# Side-chain requirements of a minibinder against the quinol monooxygenase YgiN

A lone histidine sits among the threonines, valines and phenylalanines of a largely helical site, edged with charged residues, on the quinol monooxygenase YgiN from Bacteroidota. An 81-residue minibinder directed at this site was mutated stepwise, each variant being made from and compared with the best design so far, here called the working design. All structures and binding outcomes were predicted by computer, and none was measured.

Target sequence: MSNDSKPVTVLITSRIKPGKMETAKFELDTVIKTVIERESACQGIQVYDNPDDPQQLLIIEKWNSKDIFLGPHMQEPHMIAFMKVAESFLDGKAAFTFWNEVLSTT

Starting binder sequence: GFEEAIKEAEEEFKKKPSAVNGAKVVDLAMKYEGKEEERLKVLKRFFKQLKEVRPDLYEIYLEHIKEFPYGEEVYEEIKKQ

Predicted starting complex, target first:
Amino acid sequence: MSNDSKPVTVLITSRIKPGKMETAKFELDTVIKTVIERESACQGIQVYDNPDDPQQLLIIEKWNSKDIFLGPHMQEPHMIAFMKVAESFLDGKAAFTFWNEVLSTT
Amino acid sequence: GFEEAIKEAEEEFKKKPSAVNGAKVVDLAMKYEGKEEERLKVLKRFFKQLKEVRPDLYEIYLEHIKEFPYGEEVYEEIKKQ
Repeated sequence: MSNDSKPVTVLITSRIKPGKMETAKFELDTVIKTVIERESACQGIQVYDNPDDPQQLLIIEKWNSKDIFLGPHMQEPHMIAFMKVAESFLDGKAAFTFWNEVLSTT
Repeated sequence: GFEEAIKEAEEEFKKKPSAVNGAKVVDLAMKYEGKEEERLKVLKRFFKQLKEVRPDLYEIYLEHIKEFPYGEEVYEEIKKQ
């Protein structure tokens, strides 16, 4: 294997407890900014809500590699802090899927 | 410097008291290689603020401190206040 830096797109789907969406967005705002500031392997993060489901969030993240996302990223102090508070607003477990970008206009 | 970084982190938490911003204060203070009394002063001040602003984070950060070198001593000093 000659290339450990194969880019990956991570789709993270979450359900947020009723009444906790503002809390979730509040906590997410600082963690995603901290990721961009401190983790050069992260190429970008976008957070979406669903106008047809007020409990749903979709987070799309682009990373230099899946191994960095699953390993060092998850061990960062800001990620540990965020995940602990996330227990208070998540309704169940977040789901993660990993994708290769095959076509792009950007 | 260290004191500037700590002051900036404390100001960020005051403006926006998120879990990540609070953890930044704790992490910077615990990594300070300088004076132990200065570190403890910062942390005692911060934990008083936590009780008023984000009491839900108090125990989380207090347990987190134990993961650092010499963290048990700092943990005990903060619990005493």

In the starting model, a binder loop carrying K16, P17 and S18 lay across target F26, D29 and T30. Binder helix 2 followed, placing V20 against the target histidine, H78, while I60 on binder helix 4 rested on target K84.

## The charged rim

The first variant combined D27E in binder helix 2 with Y70E in a loop. Binder D27 had only grazed target P77, and Y70 had made no lasting contact. The pair was flagged as probably binding more tightly than the starting design. The new binder E27 formed a salt bridge with target R38 and lay against P77, while binder K24 gained a hydrogen bond to target T34 and binder S18 met target F26. The longer reach of glutamate offers a plausible explanation, although neither mutation was tested alone. Both were carried forward.

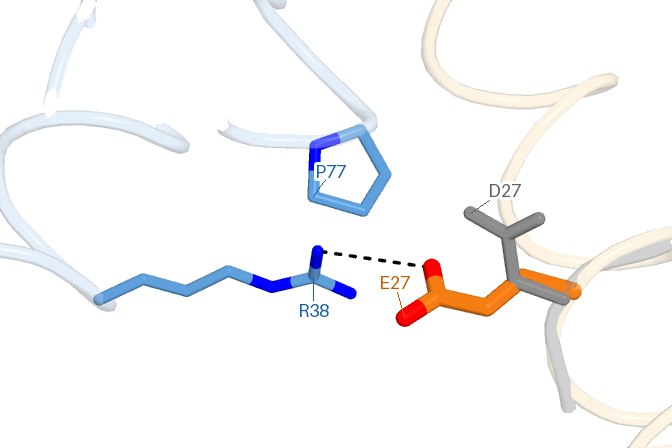
Binder D27E beside target R38 and P77, with the old side chain in gray, the new one in orange and target residues in blue. Here and below, any dashes link polar atoms that lie close in one sampled model; the text follows the consensus of the predictions, so the two can differ.

K16G and R54Q altered two basic loop residues of the binder. K16 had lain across target F26, D29 and T30, pairing with D29 but sitting near the like charge of K33, and R54 had formed a salt bridge with target E27. With these mutations, the binder was predicted to hold the target far more loosely. No reliable pose emerged, so the loss of both salt bridges is only an inferred cause.

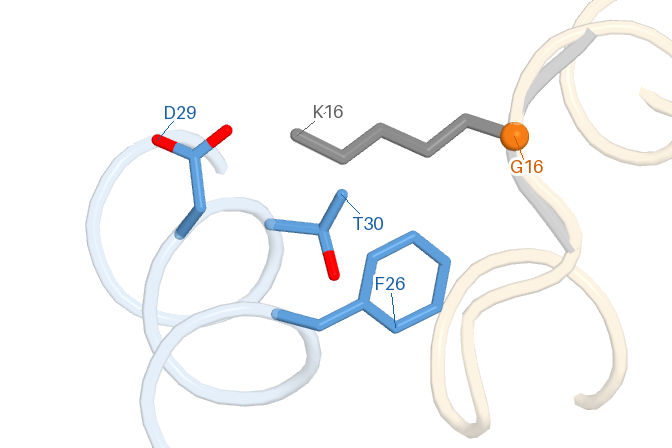
Binder K16G, with the variant laid onto the earlier design's pose, beside target F26, D29 and T30.

K16R and R54F changed the same partners of target D29 and E27, keeping a positive charge at the first position and placing an aromatic ring at the second. The resulting complex was likely far looser than that of the working design, and its geometry was uncertain. Phenylalanine cannot form a salt bridge with target E27, though the bulkier arginine may also have fitted poorly.

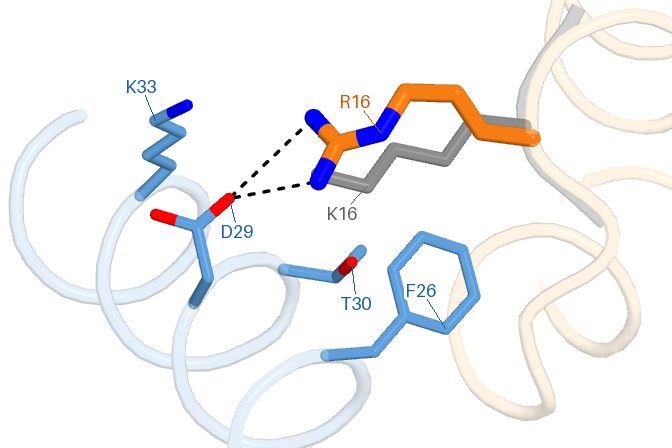
Binder K16R beside target F26, D29, T30 and K33.

In K24A with R54G, alanine replaced the helix 2 lysine that had touched and hydrogen-bonded to target T34, and glycine replaced the partner of target E27. This variant registered as probably much looser than the working design and could not be placed with confidence. Every substitution of R54 had thus accompanied a large predicted loss, which suggests that its salt bridge mattered, but each came with a second mutation. None was kept.

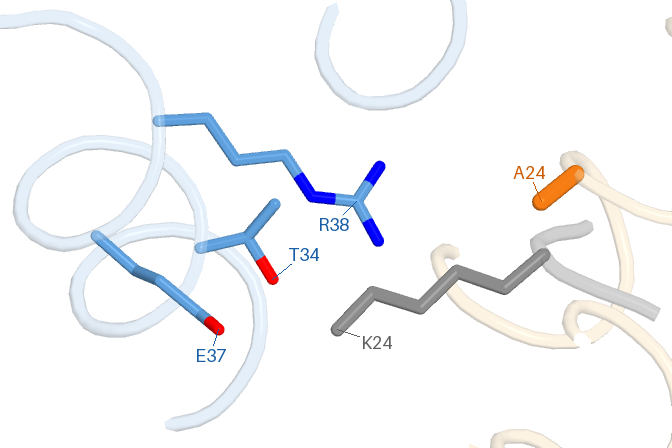
Binder K24A beside target T34, E37 and R38.

## The centre of the site and its surroundings

Y61L replaced a tyrosine in binder helix 4 that had no persistent contact with the target. The binder carrying it was predicted to bind far more tightly. Leucine made no lasting contact either, but neighbouring residues gained some: binder I60 with target V85, binder H64 with target P77, and binder E67 with target I80. The effect therefore seems indirect, with the smaller side chain perhaps letting helix 4 settle against the target. Y61L joined the working design.

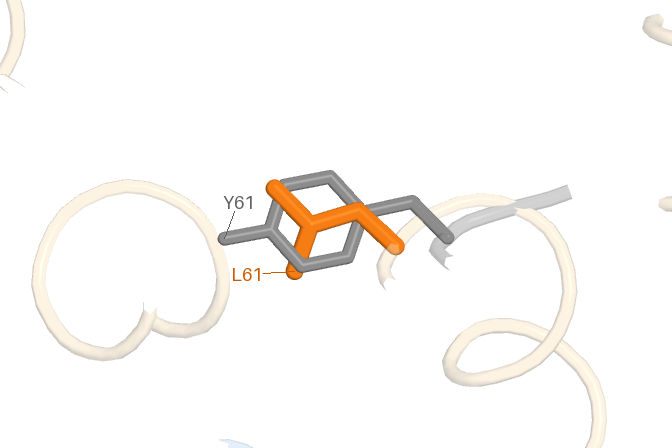
Binder Y61L, with no target residue close enough to be drawn.

P17V and V20I were introduced together. Binder P17 had rested on target F26, and V20 had nestled among target T30, V31, T34, H78 and F82. The complex was likely much looser than with the working design, and no dependable pose was obtained. So enclosed a position may have no room for the extra carbon of isoleucine, but losing proline could also have made the loop more flexible.

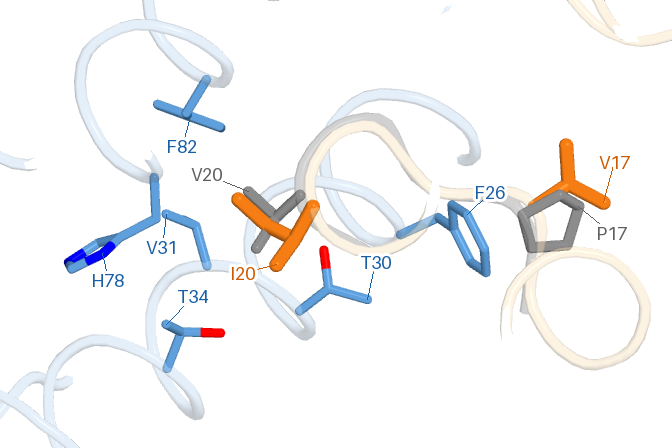
Binder V20I and P17V beside target F26, T30, V31, T34, H78 and F82.

N21F changed a helix 2 asparagine that had only brushed target T30. It was flagged as probably looser than the working design. The ring did pack against T30, but binder V20 lost its contact with that threonine, binder K24 its hydrogen bond to target T34, and binder K16 its packing on target D29. The added bulk appears to have displaced more useful interactions, and asparagine was retained.

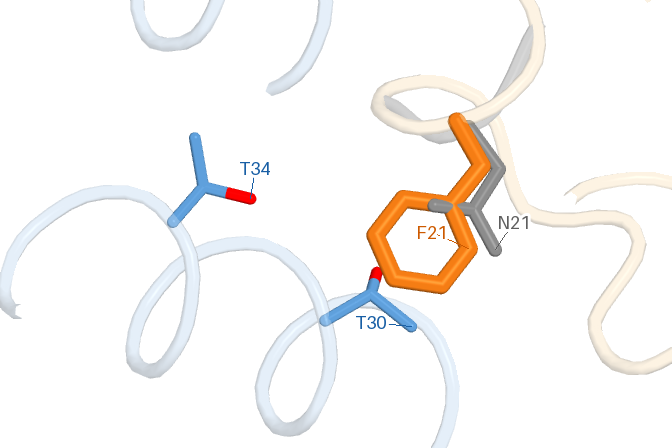
Binder N21F beside target T30 and T34.

V20H, made alone, replaced the valine enclosed by target T30, V31, T34, H78 and F82. This binder was expected to bind far more weakly than the working design. It had no trustworthy pose, but a larger, polar ring would plausibly suit this compact and partly hydrophobic pocket poorly.

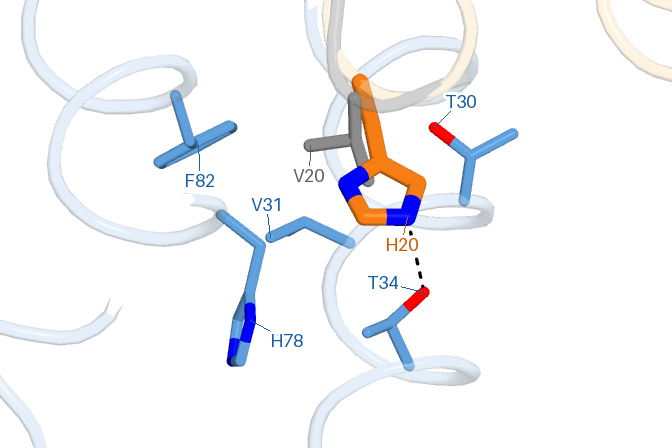
Binder V20H among target T30, V31, T34, H78 and F82.

V20Y placed tyrosine at the same pocket, alongside H64F at a helix 4 position that had touched target P77 and A81. The modelled complex was far looser than that of the working design and lacked a well-defined arrangement. The part played by H64F could not be separated. However, isoleucine, histidine and tyrosine are all larger than valine, consistent with a size limit at binder position 20, where valine remained.

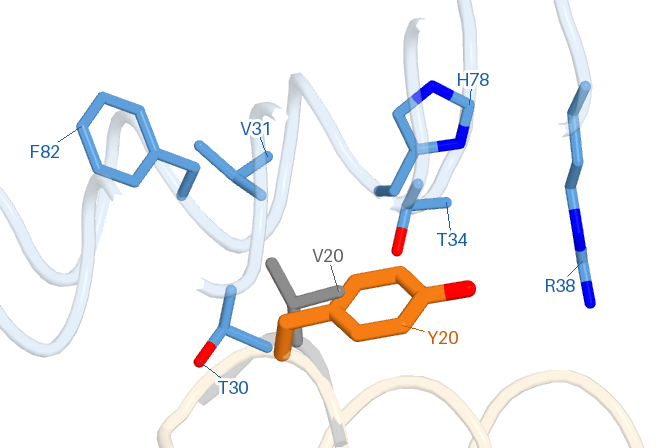
Binder V20Y among target T30, V31, T34, R38, H78 and F82.

P17H replaced the proline lying on target F26, while E27K reversed the charge of the binder glutamate paired with target R38. The combination emerged as probably far looser than the working design, with no credible pose. Repulsion between the new lysine and target R38 is a reasonable inference, although this variant, like the one containing P17V, also lacked the loop proline.

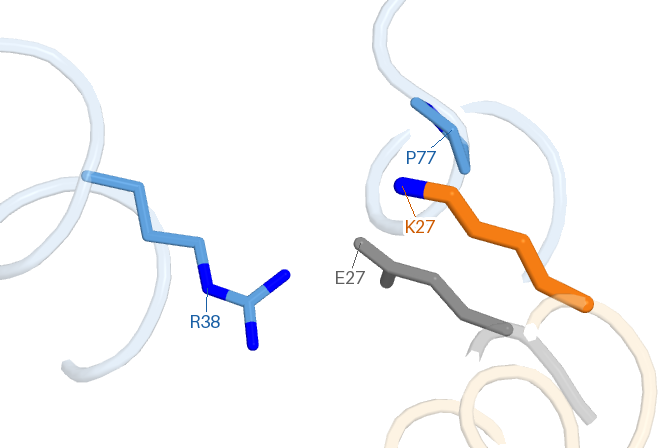
Binder E27K beside target R38 and P77.

S18G removed the side chain of a loop serine that had packed against target T30 and hydrogen-bonded to it. On this binder, the mutation was predicted to weaken binding greatly. Glycine merely skimmed target F26 and E27. Binder K16 also stopped packing on target D29, binder V20 left target T34, and binder R54 lost its salt bridge to target E27. Serine probably helped hold the loop and the start of helix 2 in register, and it stayed in the working design.

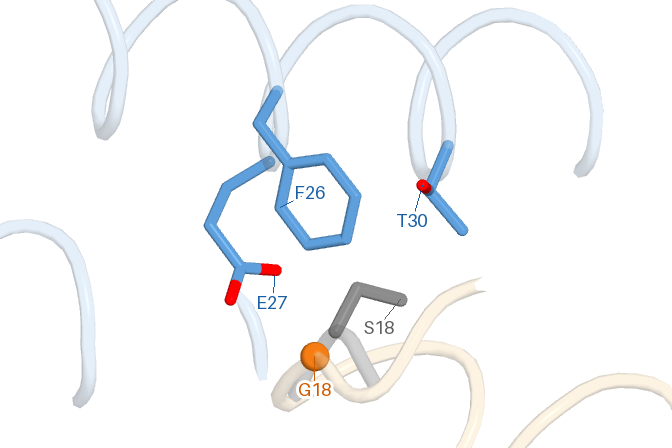
Binder S18G beside target F26, E27 and T30.

## The target helix from P77 to V85

H64L and E67N both lay in binder helix 4, where H64 had contacted target P77 and A81, and E67 had contacted target I80. The complex bearing them was likely tighter than with the working design. L64 packed against target P77 and I80, whereas N67 scarcely reached I80. Binder A19 gained target A81, although binder V20 lost target F82, binder K16 no longer packed on target D29, and binder E27 approached the like charge of target E76. Leucine plausibly suited the nonpolar patch better than histidine, but the two mutations were not separated. Both were carried forward.

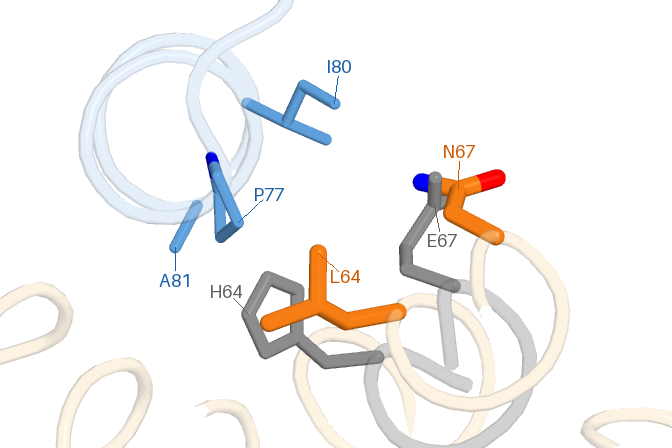
Binder H64L and E67N beside target P77, I80 and A81.

S18V and A19M altered the entry to binder helix 2. S18 had touched target F26 and hydrogen-bonded to T30, while A19 had packed on target A81 and V85 and bonded through its backbone to target E27. The pair was flagged as probably much looser than the working design. M19 kept the contacts of alanine, and V18 lay against target F26, E27 and T30 without the serine's hydrogen bond. Binder K16 traded packing on target T30 for a hydrogen bond, and binder K24 lost its hold on target T34. The missing hydroxyl, shared with S18G, is a likely cause, though the bulk of methionine may have contributed.

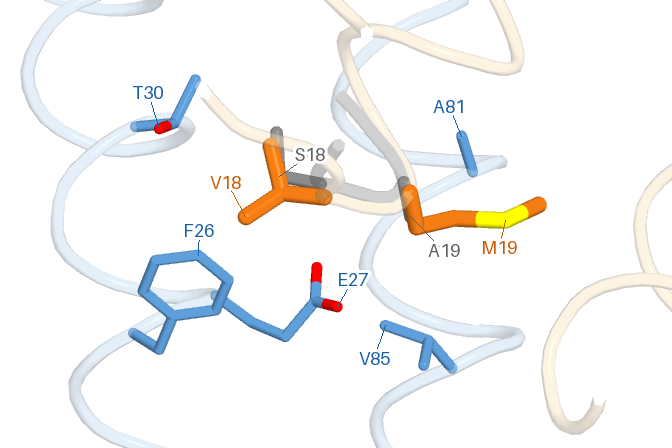
Binder A19M and S18V beside target F26, E27, T30, A81 and V85.

A23S changed a helix 2 alanine in light contact with target P77, H78 and A81, and L64P replaced the leucine on target P77 and I80. This binder was predicted to bind more loosely than the working design. S23 touched the same residues just as lightly, but P64 made no stable contact. Among other shifts, binder F68 lost target P77 and binder K24 lost target R38. Proline may have both removed nonpolar packing and distorted helix 4, though its effect was not isolated.

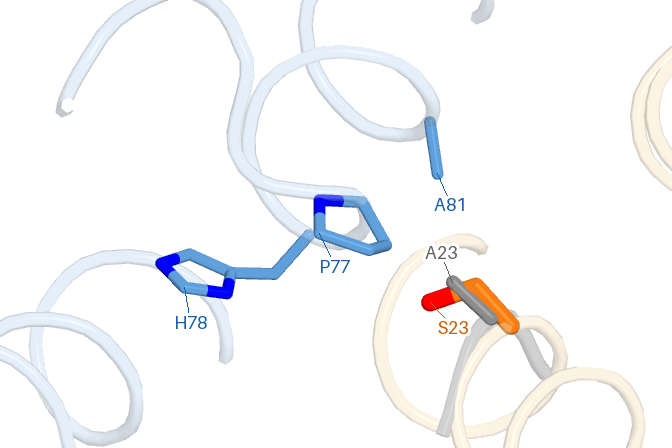
Binder A23S beside target P77, H78 and A81.

A19S and A23D put polar side chains in place of two binder alanines, the first facing target E27, A81 and V85, the second grazing target P77, H78 and A81. The complex was likely far looser than with the working design. Yet S19 added a hydrogen bond to target E27, and D23 packed on target P77 and bonded to the backbone of H78, while binder K24 lost target R38. These contacts do not readily explain so large a loss. Stripping water from the polar groups, especially aspartate, may have cost more than the new bonds returned.

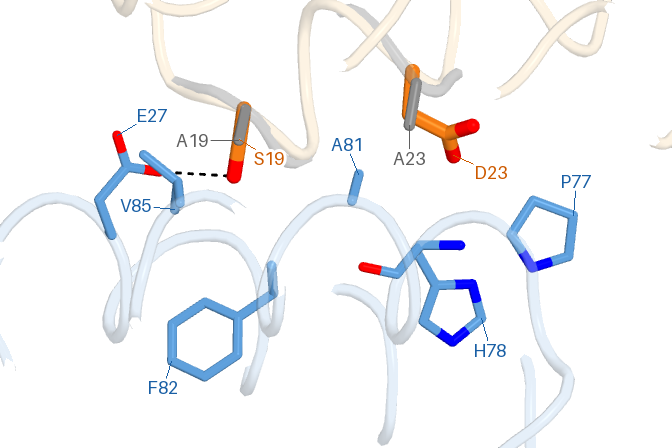
Binder A19S and A23D beside target E27, P77, H78, A81, F82 and V85.

L64V shortened the leucine lying on target P77 and I80, and F68Y added a hydroxyl to a binder loop residue that also touched P77. This variant registered as probably looser than the working design. Y68 stayed on P77, but V64 contacted only target A81. Binder E27 also lost its packing on target P77, as did binder K24 on target R38. Valine may be too short to span P77 and I80, and it favors helices less than leucine does, although F68Y could share responsibility.

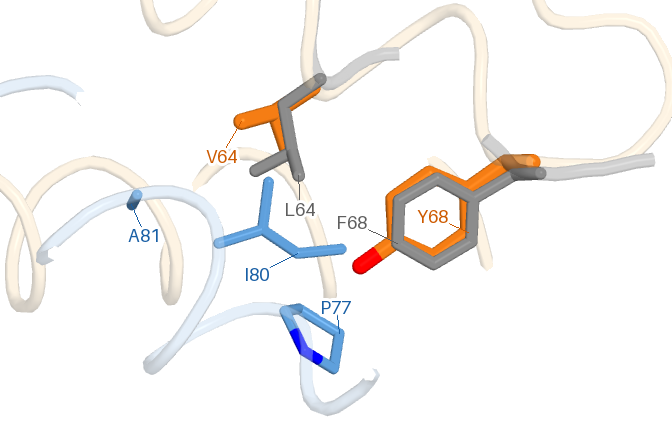
Binder L64V and F68Y beside target P77, I80 and A81.

## The interface as a whole

The best design overall was the one obtained on adding H64L and E67N to D27E, Y70E and Y61L. Its interface was modelled with confidence, and it was predicted to bind far more tightly than the starting design.

Final binder sequence: GFEEAIKEAEEEFKKKPSAVNGAKVVELAMKYEGKEEERLKVLKRFFKQLKEVRPDLYEILLELIKNFPEGEEVYEEIKKQ

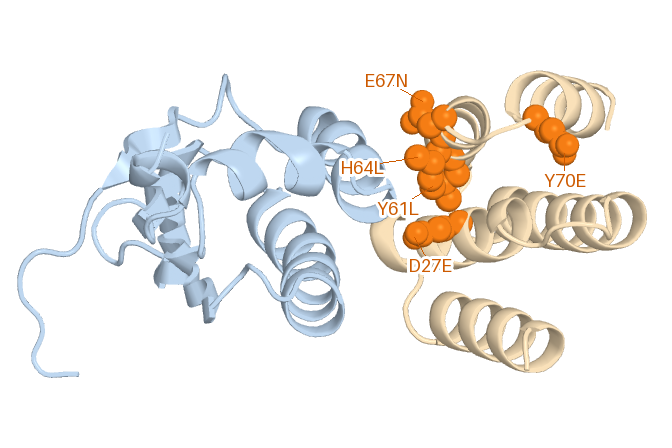
The whole final complex, with the target in pale blue, the binder in pale orange and the side chains that differ from the start as orange spheres.

At the centre of this site, the predictions favored small, closely fitted binder side chains: serine at 18 to hydrogen-bond with target T30, valine at 20 in the pocket formed by target T30, V31, T34 and H78, and, less certainly, alanines at 19 and 23. At the rim, on evidence from paired mutations, they favored complementary partners, with binder K16 at target D29, binder R54 at target E27, binder E27 at target R38, and binder K24 hydrogen-bonded to target T34. In binder helix 4, they favored leucine over tyrosine at 61, despite its lack of direct contact, and probably leucine at 64 to cover target P77 and I80.

The predictions argued against added bulk at binder positions 20 and 21 and against losing the hydroxyl at 18. More tentatively, they disfavored removing or reversing the rim charges, replacing P17, making positions 19 and 23 polar, and placing proline or valine at 64. A new contact did not by itself bring tighter predicted binding, particularly when established ones were lost in exchange.